# Minibinder variants against uracil phosphoribosyltransferase

A methionine sits in the middle of this site on uracil phosphoribosyltransferase from Lactobacillus delbrueckii subsp. bulgaricus, in a hydrophobic patch rimmed by lysines and arginines. The binder is an 81-residue minibinder. All structures and all gains or losses in binding described here are computed, and none has been checked by experiment.

Target sequence: MGKFTVLNHPLIQHKLTIIRRKETGSNEFRRIVGEIAGLMTYEITRDLPLQDVEIETPMGKTVQKELAGKKLTIVPILRAGMGMVNGVLEMIPSAKVGVVGMYRDEETLKPVEYFFKVPKDVTERECLVVDPMLATGGSANLAIEALKKRGVTDIKLAVLVAAPEGVKAVQDEHPDVDIYAAALDDKLLPNGYIFPGLGDAGDRIFGTK

Starting binder: GREEADARLERLFIRALDKFYDEVEDLDDATRVIAQLFQLMSNSYGDPALYADLAEFMEEFLASDDDPVEMFDAFVERLQQ

That methionine is target Met82, and the starting binder meets it with Phe13 from helix 1 and Phe38 from helix 2. Around them, binder carboxylates pair with target Arg79, Lys96 and Lys117. Mutations always refer to the binder, and each design is built on and compared with the baseline, the best sequence so far.

## 1. F13I+D18L+Y21W

F13I+D18L+Y21W ranks far worse than the starting baseline. In the original helix 1, Phe13 rests on target Met82, Asp18 pairs with target Lys117, and Tyr21 hydrogen-bonds to the backbone of target Val97. The mutations remove a ring, a charge and a hydroxyl together. The mutant cannot be placed reliably, so the responsible change is unknown.

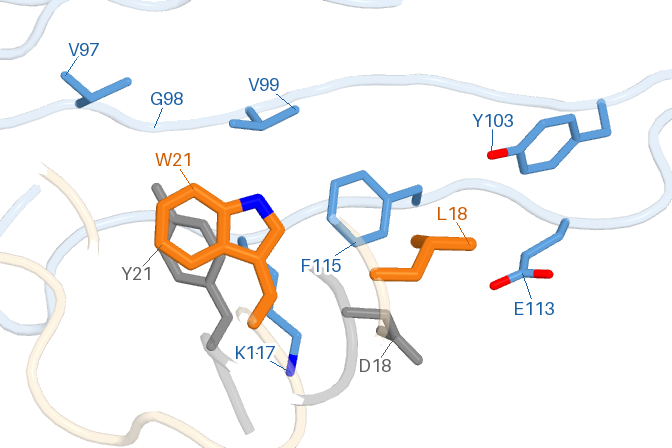
Y21W and D18L near target Val97, Phe115 and Lys117, with old side chains gray, new ones orange and target residues blue. Only one of the repeated predictions is pictured each time, with dashes for its possible hydrogen bonds; the text follows the consensus of the predictions, so the two can differ.

## 2. D6H+T31A+I34D

D6H+T31A+I34D is predicted to be strongly deleterious. In the baseline, Asp6 lies against target Thr208, Thr31 against target Lys96 and Val97, and Ile34 grazes that same valine. A carboxylate at position 34 could be costly to desolvate beside a hydrophobic residue, but there is no trustworthy model of this complex, and the other mutations may contribute.

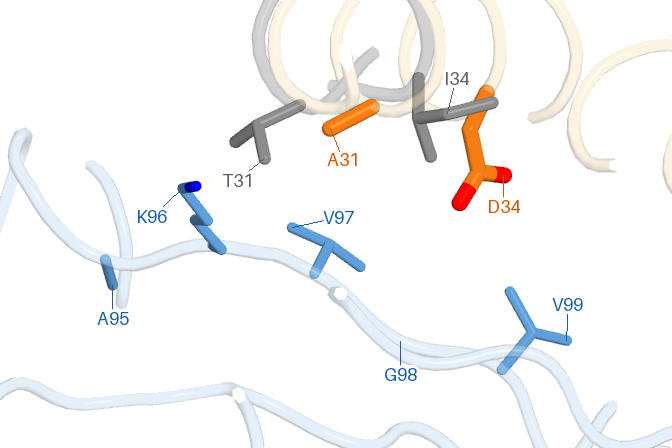
T31A and I34D beside target Lys96 and Val97.

## 3. D6L

D6L ranks better and becomes the baseline. On helix 1, Leu6 only brushes target Thr208, where aspartate sat more closely, and binder Ser42 loses a backbone hydrogen bond to target Arg30. These contacts do not explain the gain, though shedding a charge at the interface edge may lower the desolvation cost.

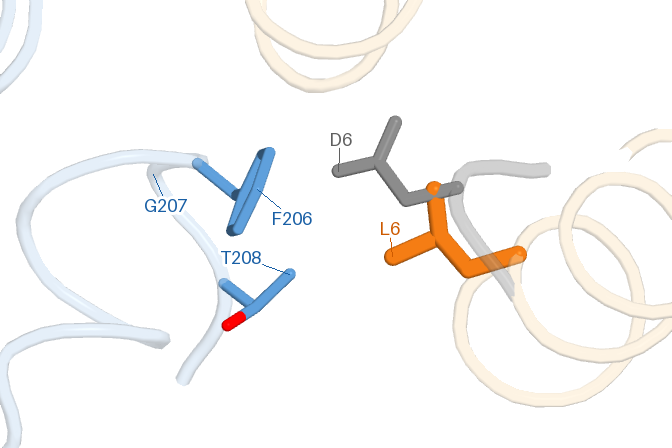
D6L next to target Phe206, Gly207 and Thr208.

## 4. F38V

F38V is predicted to be neutral and is not kept. From helix 2, Phe38 covers target Pro76, Met82, Val85 and Val97, whereas the smaller valine reaches Met82, Val85 and Asn86. The binder shifts, giving up helix 1 contacts with target Tyr114 and Phe115 while its Glu3 pairs with target Arg79. Those changes may offset each other.

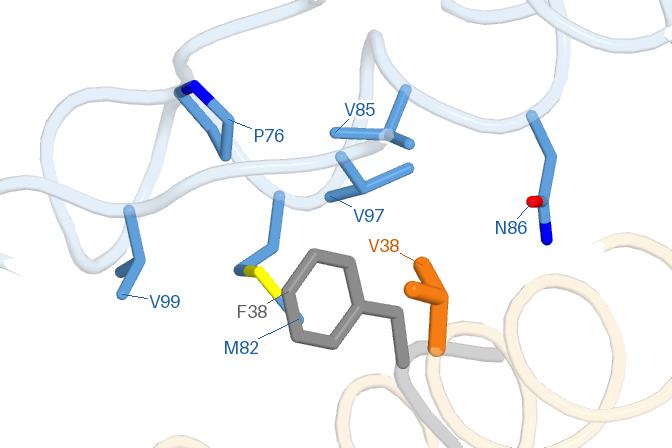
F38V among target Pro76, Met82, Val85 and Asn86.

## 5. A35T

A35T is computed to be unfavorable. Ala35 in helix 2 makes a backbone hydrogen bond to target Asn86, which threonine exchanges for contact with target Leu89 and Val97. The binder moves, and its Ile14 and Leu17 leave target Phe115. On this baseline, accommodating the branched side chain seems to cost packing elsewhere.

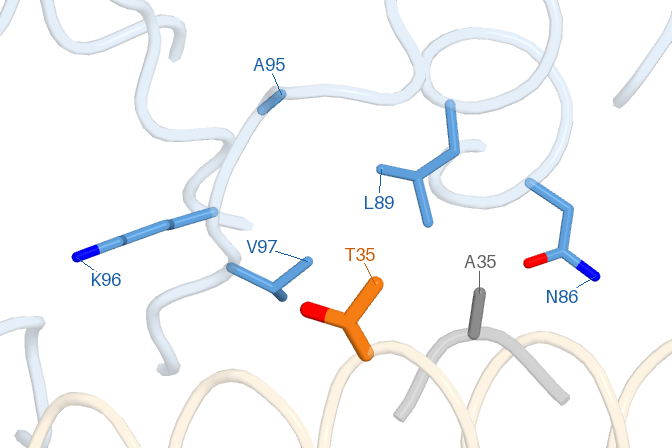
A35T with target Asn86, Leu89 and Val97.

## 6. L27V

L27V ranks worse. Either side chain at this helix 2 position leans on target Lys96, so the local contacts offer little explanation. The cause may lie farther away, where binder Glu10 loses its salt bridge to target Arg79 and binder Phe13 comes off target Met82.

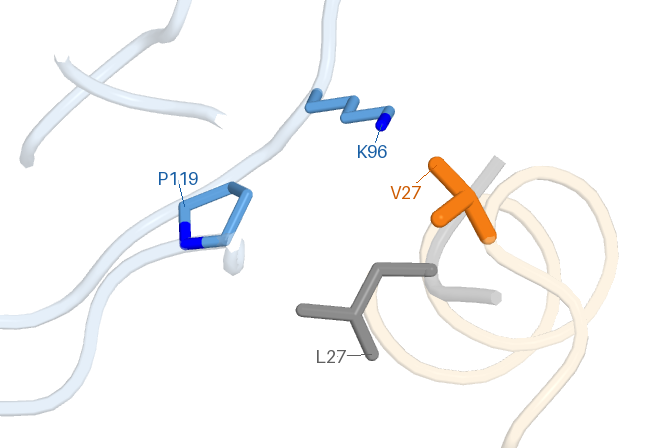
L27V beside target Lys96 and Pro119.

## 7. Y45F

The prediction for Y45F is deleterious. Tyr45 in helix 2 lies on target Phe206 and Thr208; without its hydroxyl, the ring meets target Arg30, Met82 and Phe206 as the binder repositions. Binder Glu10 parts from target Arg79, and binder Ile14 from target Tyr114, so the penalty may reflect the overall movement more than the hydroxyl itself.

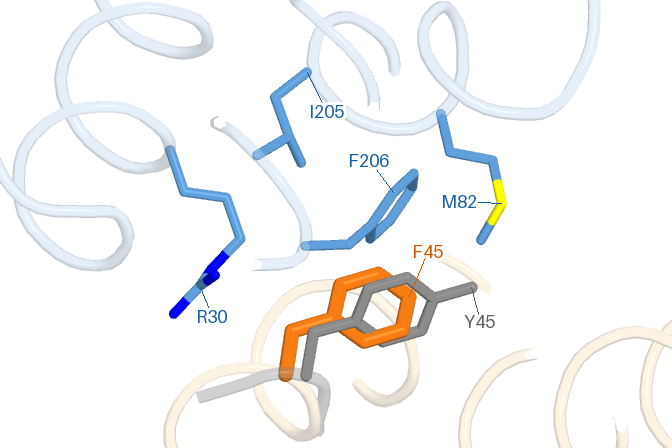
Y45F near target Arg30, Met82 and Phe206, with the old binder overlaid on the new pose.

## 8. A30Q+S42M+G46D

A30Q+S42M+G46D ranks far better, and all three helix 2 mutations join the baseline. Where Ser42 touched only target Phe206, methionine extends across target Arg30, Met82, Gly83, Ile205 and Phe206 and makes a backbone hydrogen bond to that arginine. Asp46, replacing a glycine that hardly reached the target, forms a hydrogen bond with target Ser26 and a salt bridge with target Arg30. Gln30 just skims target Pro119.

A flexible hydrophobic chain filling a recess, with a charge pair beside it, plausibly accounts for the gain, although this design cannot divide the credit.

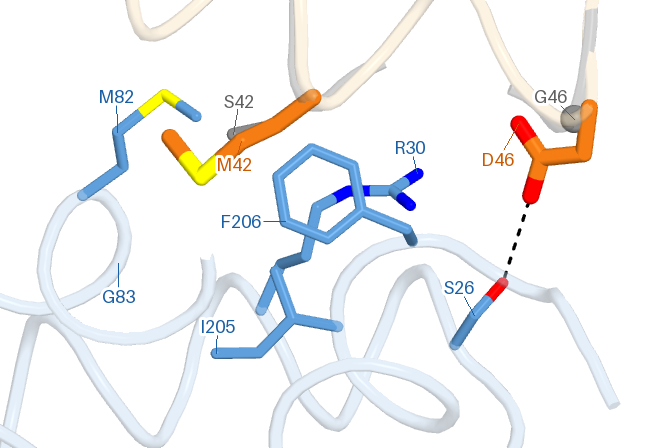
S42M and G46D with target Ser26, Arg30, Met82, Ile205 and Phe206.

## 9. Y21F+L27E+F38M

Y21F+L27E+F38M ranks level with the baseline, which stays. Phe21 cannot hydrogen-bond to target Val97 but still lies along target Gly98, Val99 and Lys117. Glu27 pairs with target Lys96, yet binder Asp28 loses that pairing and the new charge sits near target Asp121. Met38 retains only target Met82 and Val85. A salt bridge that displaces another probably adds little.

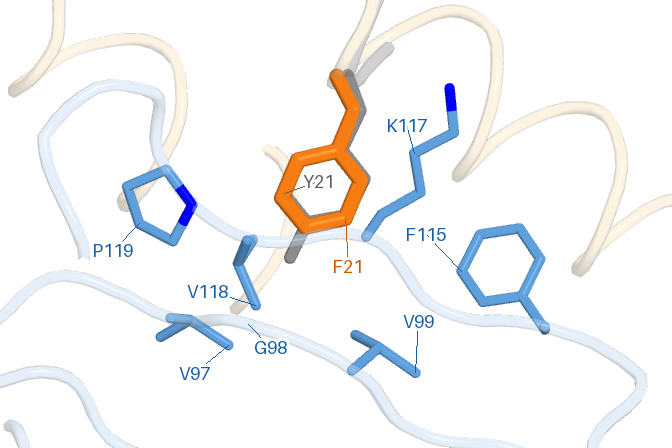
Y21F against target Val97, Gly98, Val99 and Lys117.

## 10. D18S+Y21F+N43E

D18S+Y21F+N43E is computed to be neutral and is set aside. Ser18 stays on target Phe115 without the salt bridge to target Lys117. Phe21 keeps its packing but lacks the bond to target Val97, and Glu43 loses asparagine's hydrogen bond to target Arg30. These polar interactions appear dispensable here, perhaps because water competes for them.

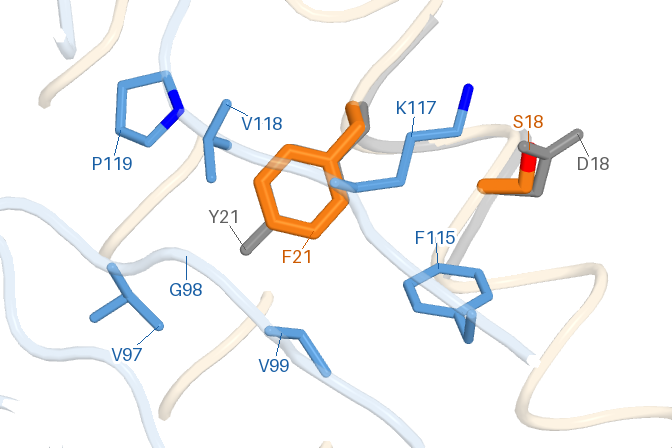
Y21F and D18S near target Val97, Phe115 and Lys117.

## 11. Y21W+A35N+Y45F

With Y21W+A35N+Y45F, the ranking is essentially unchanged and the baseline stands. Trp21 hydrogen-bonds to the target backbone at Val118 instead of Val97. Asn35 bonds to target Asn86 and reaches target Leu89, while Phe45 keeps tyrosine's partners. Position 21 evidently has room for a larger ring, and Y45F is tolerated in this setting, unlike in design 7.

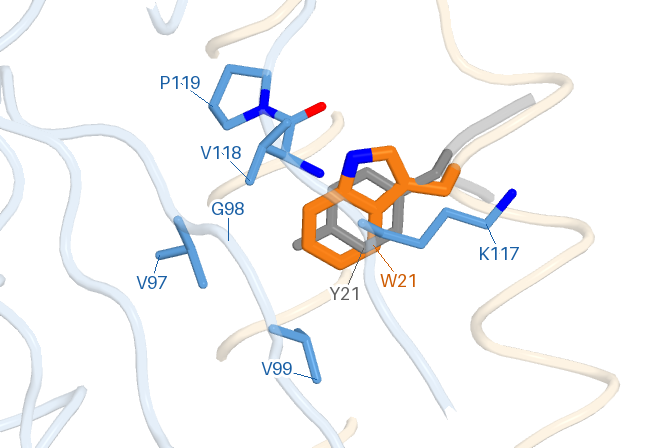
Y21W with target Val97, Lys117 and Val118.

## 12. Y21F+Q30R+Y45F

Y21F+Q30R+Y45F is predicted to be neutral and is not carried forward. Both rings preserve their packing without hydroxyls, Phe21 around target Val99 and Lys117, and Phe45 on target Phe206 and Thr208. The binder's new Arg30 makes only glancing contact with target Val118 and Pro119, suggesting that this position is peripheral.

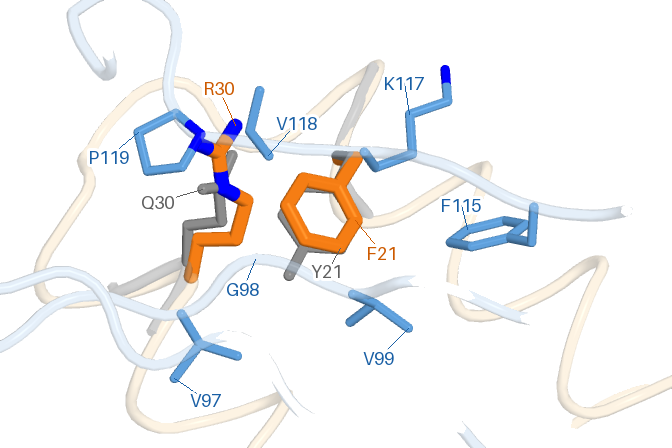
Y21F and Q30R near target Val99, Val118 and Pro119.

## 13. D18S+T31S+F38M

D18S+T31S+F38M ranks about the same, leaving the baseline in place. Ser18 gives up the salt bridge to target Lys117. Ser31 leaves target Leu89 but hydrogen-bonds to the backbone of target Val97. Met38 holds target Pro76, Met82 and Val85 while losing Val97 and Val99, so methionine seems an adequate hydrophobic substitute for the ring.

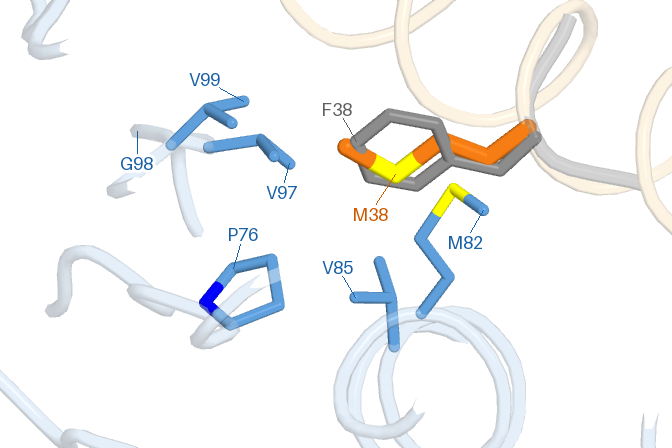
F38M among target Pro76, Met82, Val85 and Val97.

## 14. D18S+T31S+N43E

The computed effect of D18S+T31S+N43E is neutral, and the baseline is retained. Ser31 again finds the backbone of target Val97, while Ser18 and Glu43 forgo polar bonds to target Lys117 and Arg30, respectively. Either the new bond compensates for them or none of these interactions weighs much.

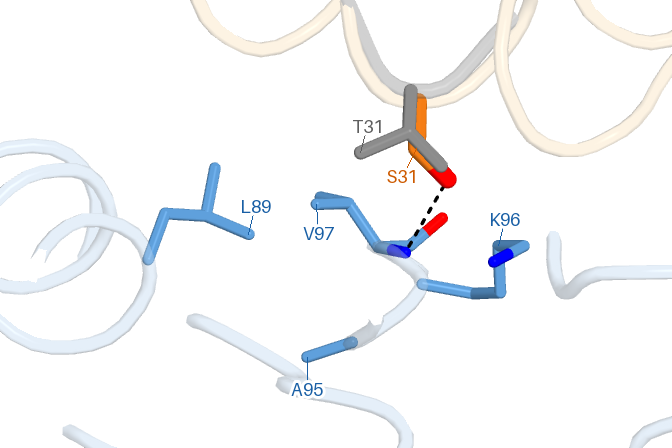
T31S beside target Leu89, Lys96 and Val97.

## 15. Y21F+M41Y+N43E

Y21F+M41Y+N43E ranks slightly better and becomes the baseline. Met41 in helix 2 touched target Met82, and tyrosine spans both that residue and target Phe206. Phe21 trades its hydrogen bond to target Val97 for packing, and Glu43 scarcely reaches target Arg30. Since Y21F and N43E were part of neutral design 10, the broader ring at 41 is the likeliest contributor, though it is not tested alone.

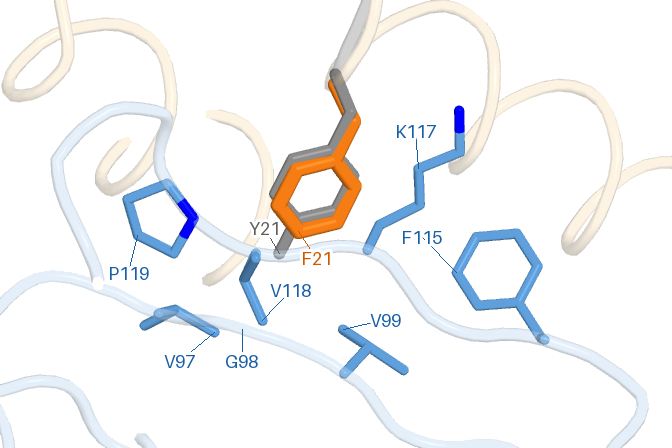
Y21F alongside target Val97, Val99, Lys117 and Val118.

## 16. L27E+A35V+F38M

L27E+A35V+F38M is predicted to be neutral and is not adopted. Glu27 gains a salt bridge to target Lys96 and a hydrogen bond to the backbone of target Lys120, but approaches target Asp121, and binder Asp28 loses its own bridge. Val35 swaps the bond to target Asn86 for packing on target Val85, Leu89 and Val97, possibly compensating for Met38, which reaches only target Met82.

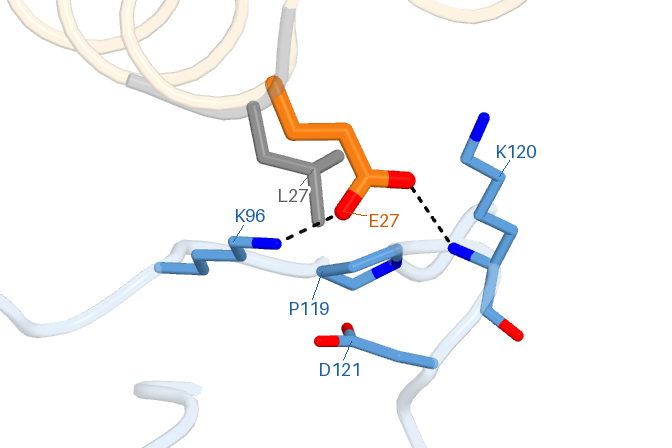
L27E near target Lys96, Lys120 and Asp121.

## 17. E10Y+L27K+F38V

E10Y+L27K+F38V is computed to be highly unfavorable. No dependable complex emerges, so only the old contacts offer clues. Glu10 lightly touched target Arg79 and Tyr114. Leu27 lay against target Lys96 and Lys120, where another lysine could be repelled. Valine at 38 shrinks a central side chain, which was tolerated alone in design 4 but may not be in this combination.

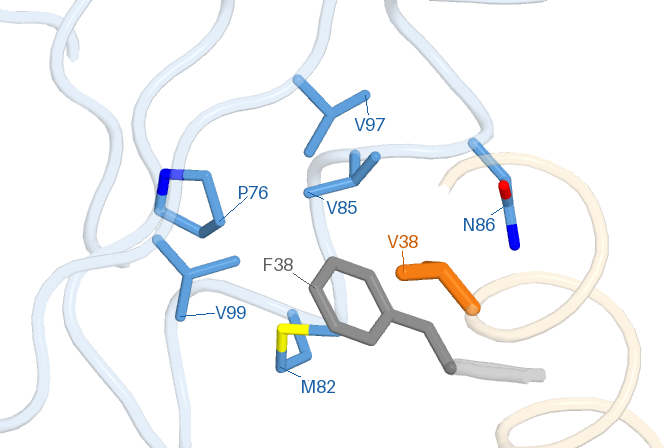
F38V with target Pro76, Met82, Val85, Val97 and Val99.

## 18. L27E+A35T+F38M

L27E+A35T+F38M ranks on a par with the baseline and does not replace it. Glu27 again takes over target Lys96 from binder Asp28, and Met38 keeps only target Met82. Thr35 contacts target Leu89 and Val97 as in design 5, this time with no net penalty, so its effect seems to depend on the surrounding sequence.

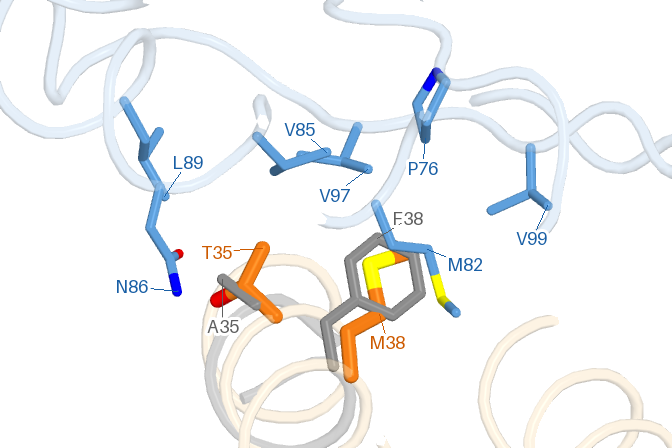
F38M and A35T near target Met82, Leu89 and Val97.

## 19. F13M+L27S+D46Q

For F13M+L27S+D46Q, the prediction is neutral. Met13 has a looser hold on target Met82 than phenylalanine had, and Ser27 retains only target Lys96. Gln46 leaves target Ser26 and Arg30 to hydrogen-bond with the backbone of target Phe206 and Gly207, which may make up for the lost salt bridge.

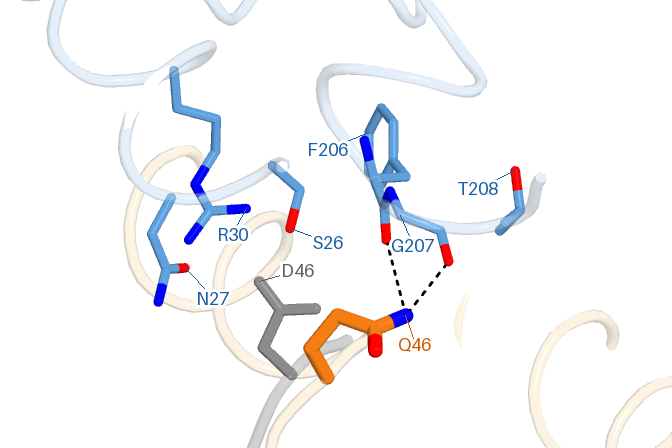
D46Q with target Ser26, Arg30, Phe206 and Gly207.

## What the target wants from a binder

The best overall is design 15, which carries D6L+Y21F+A30Q+M41Y+S42M+N43E+G46D and ranks far better than the start, with a confidently modelled interface.

Final binder: GREEALARLERLFIRALDKFFDEVEDLDDQTRVIAQLFQLYMESYDDPALYADLAEFMEEFLASDDDPVEMFDAFVERLQQ

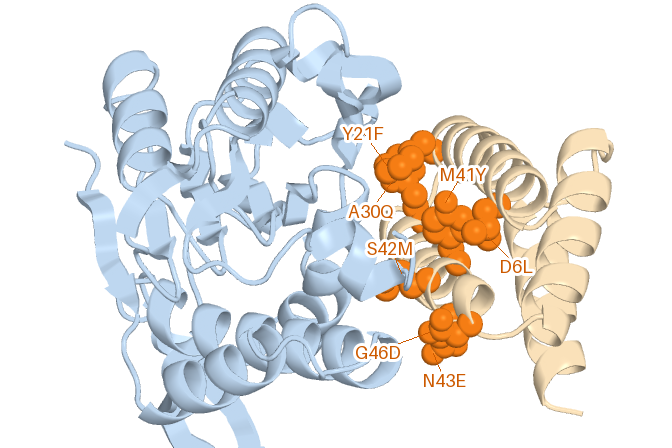
The final complex, with the target pale blue, the binder pale orange and side chains that differ from the start as orange spheres.

The predictions favor broad hydrophobic coverage of target Met82 and Phe206, supplied by binder Phe13, Phe38, Tyr41, Met42 and Tyr45. The largest gain comes with a combination that includes a long nonpolar side chain at 42 and a polar one at 46, where aspartate reaches target Ser26 and Arg30 and glutamine appears workable. Position 38 also accepts methionine.

Along the target strands bearing Val99 and Phe115, the preferred designs keep binder Ile14, Leu17 and an aromatic ring at 21, with the hydroxyl optional. Acidic binder residues at 18, 22 and 28 complement target Lys117 and Lys96, although several rim bonds can be exchanged with little predicted effect.

The predictions argue for caution with aspartate at 34, lysine at 27, or changing 13, 18 and 21 together, each seen only in a triple mutant. L27V, A35T and Y45F each rank worse alone while disturbing distant contacts, though the last two are tolerated in later combinations. Even a conservative mutation is best judged across the whole interface.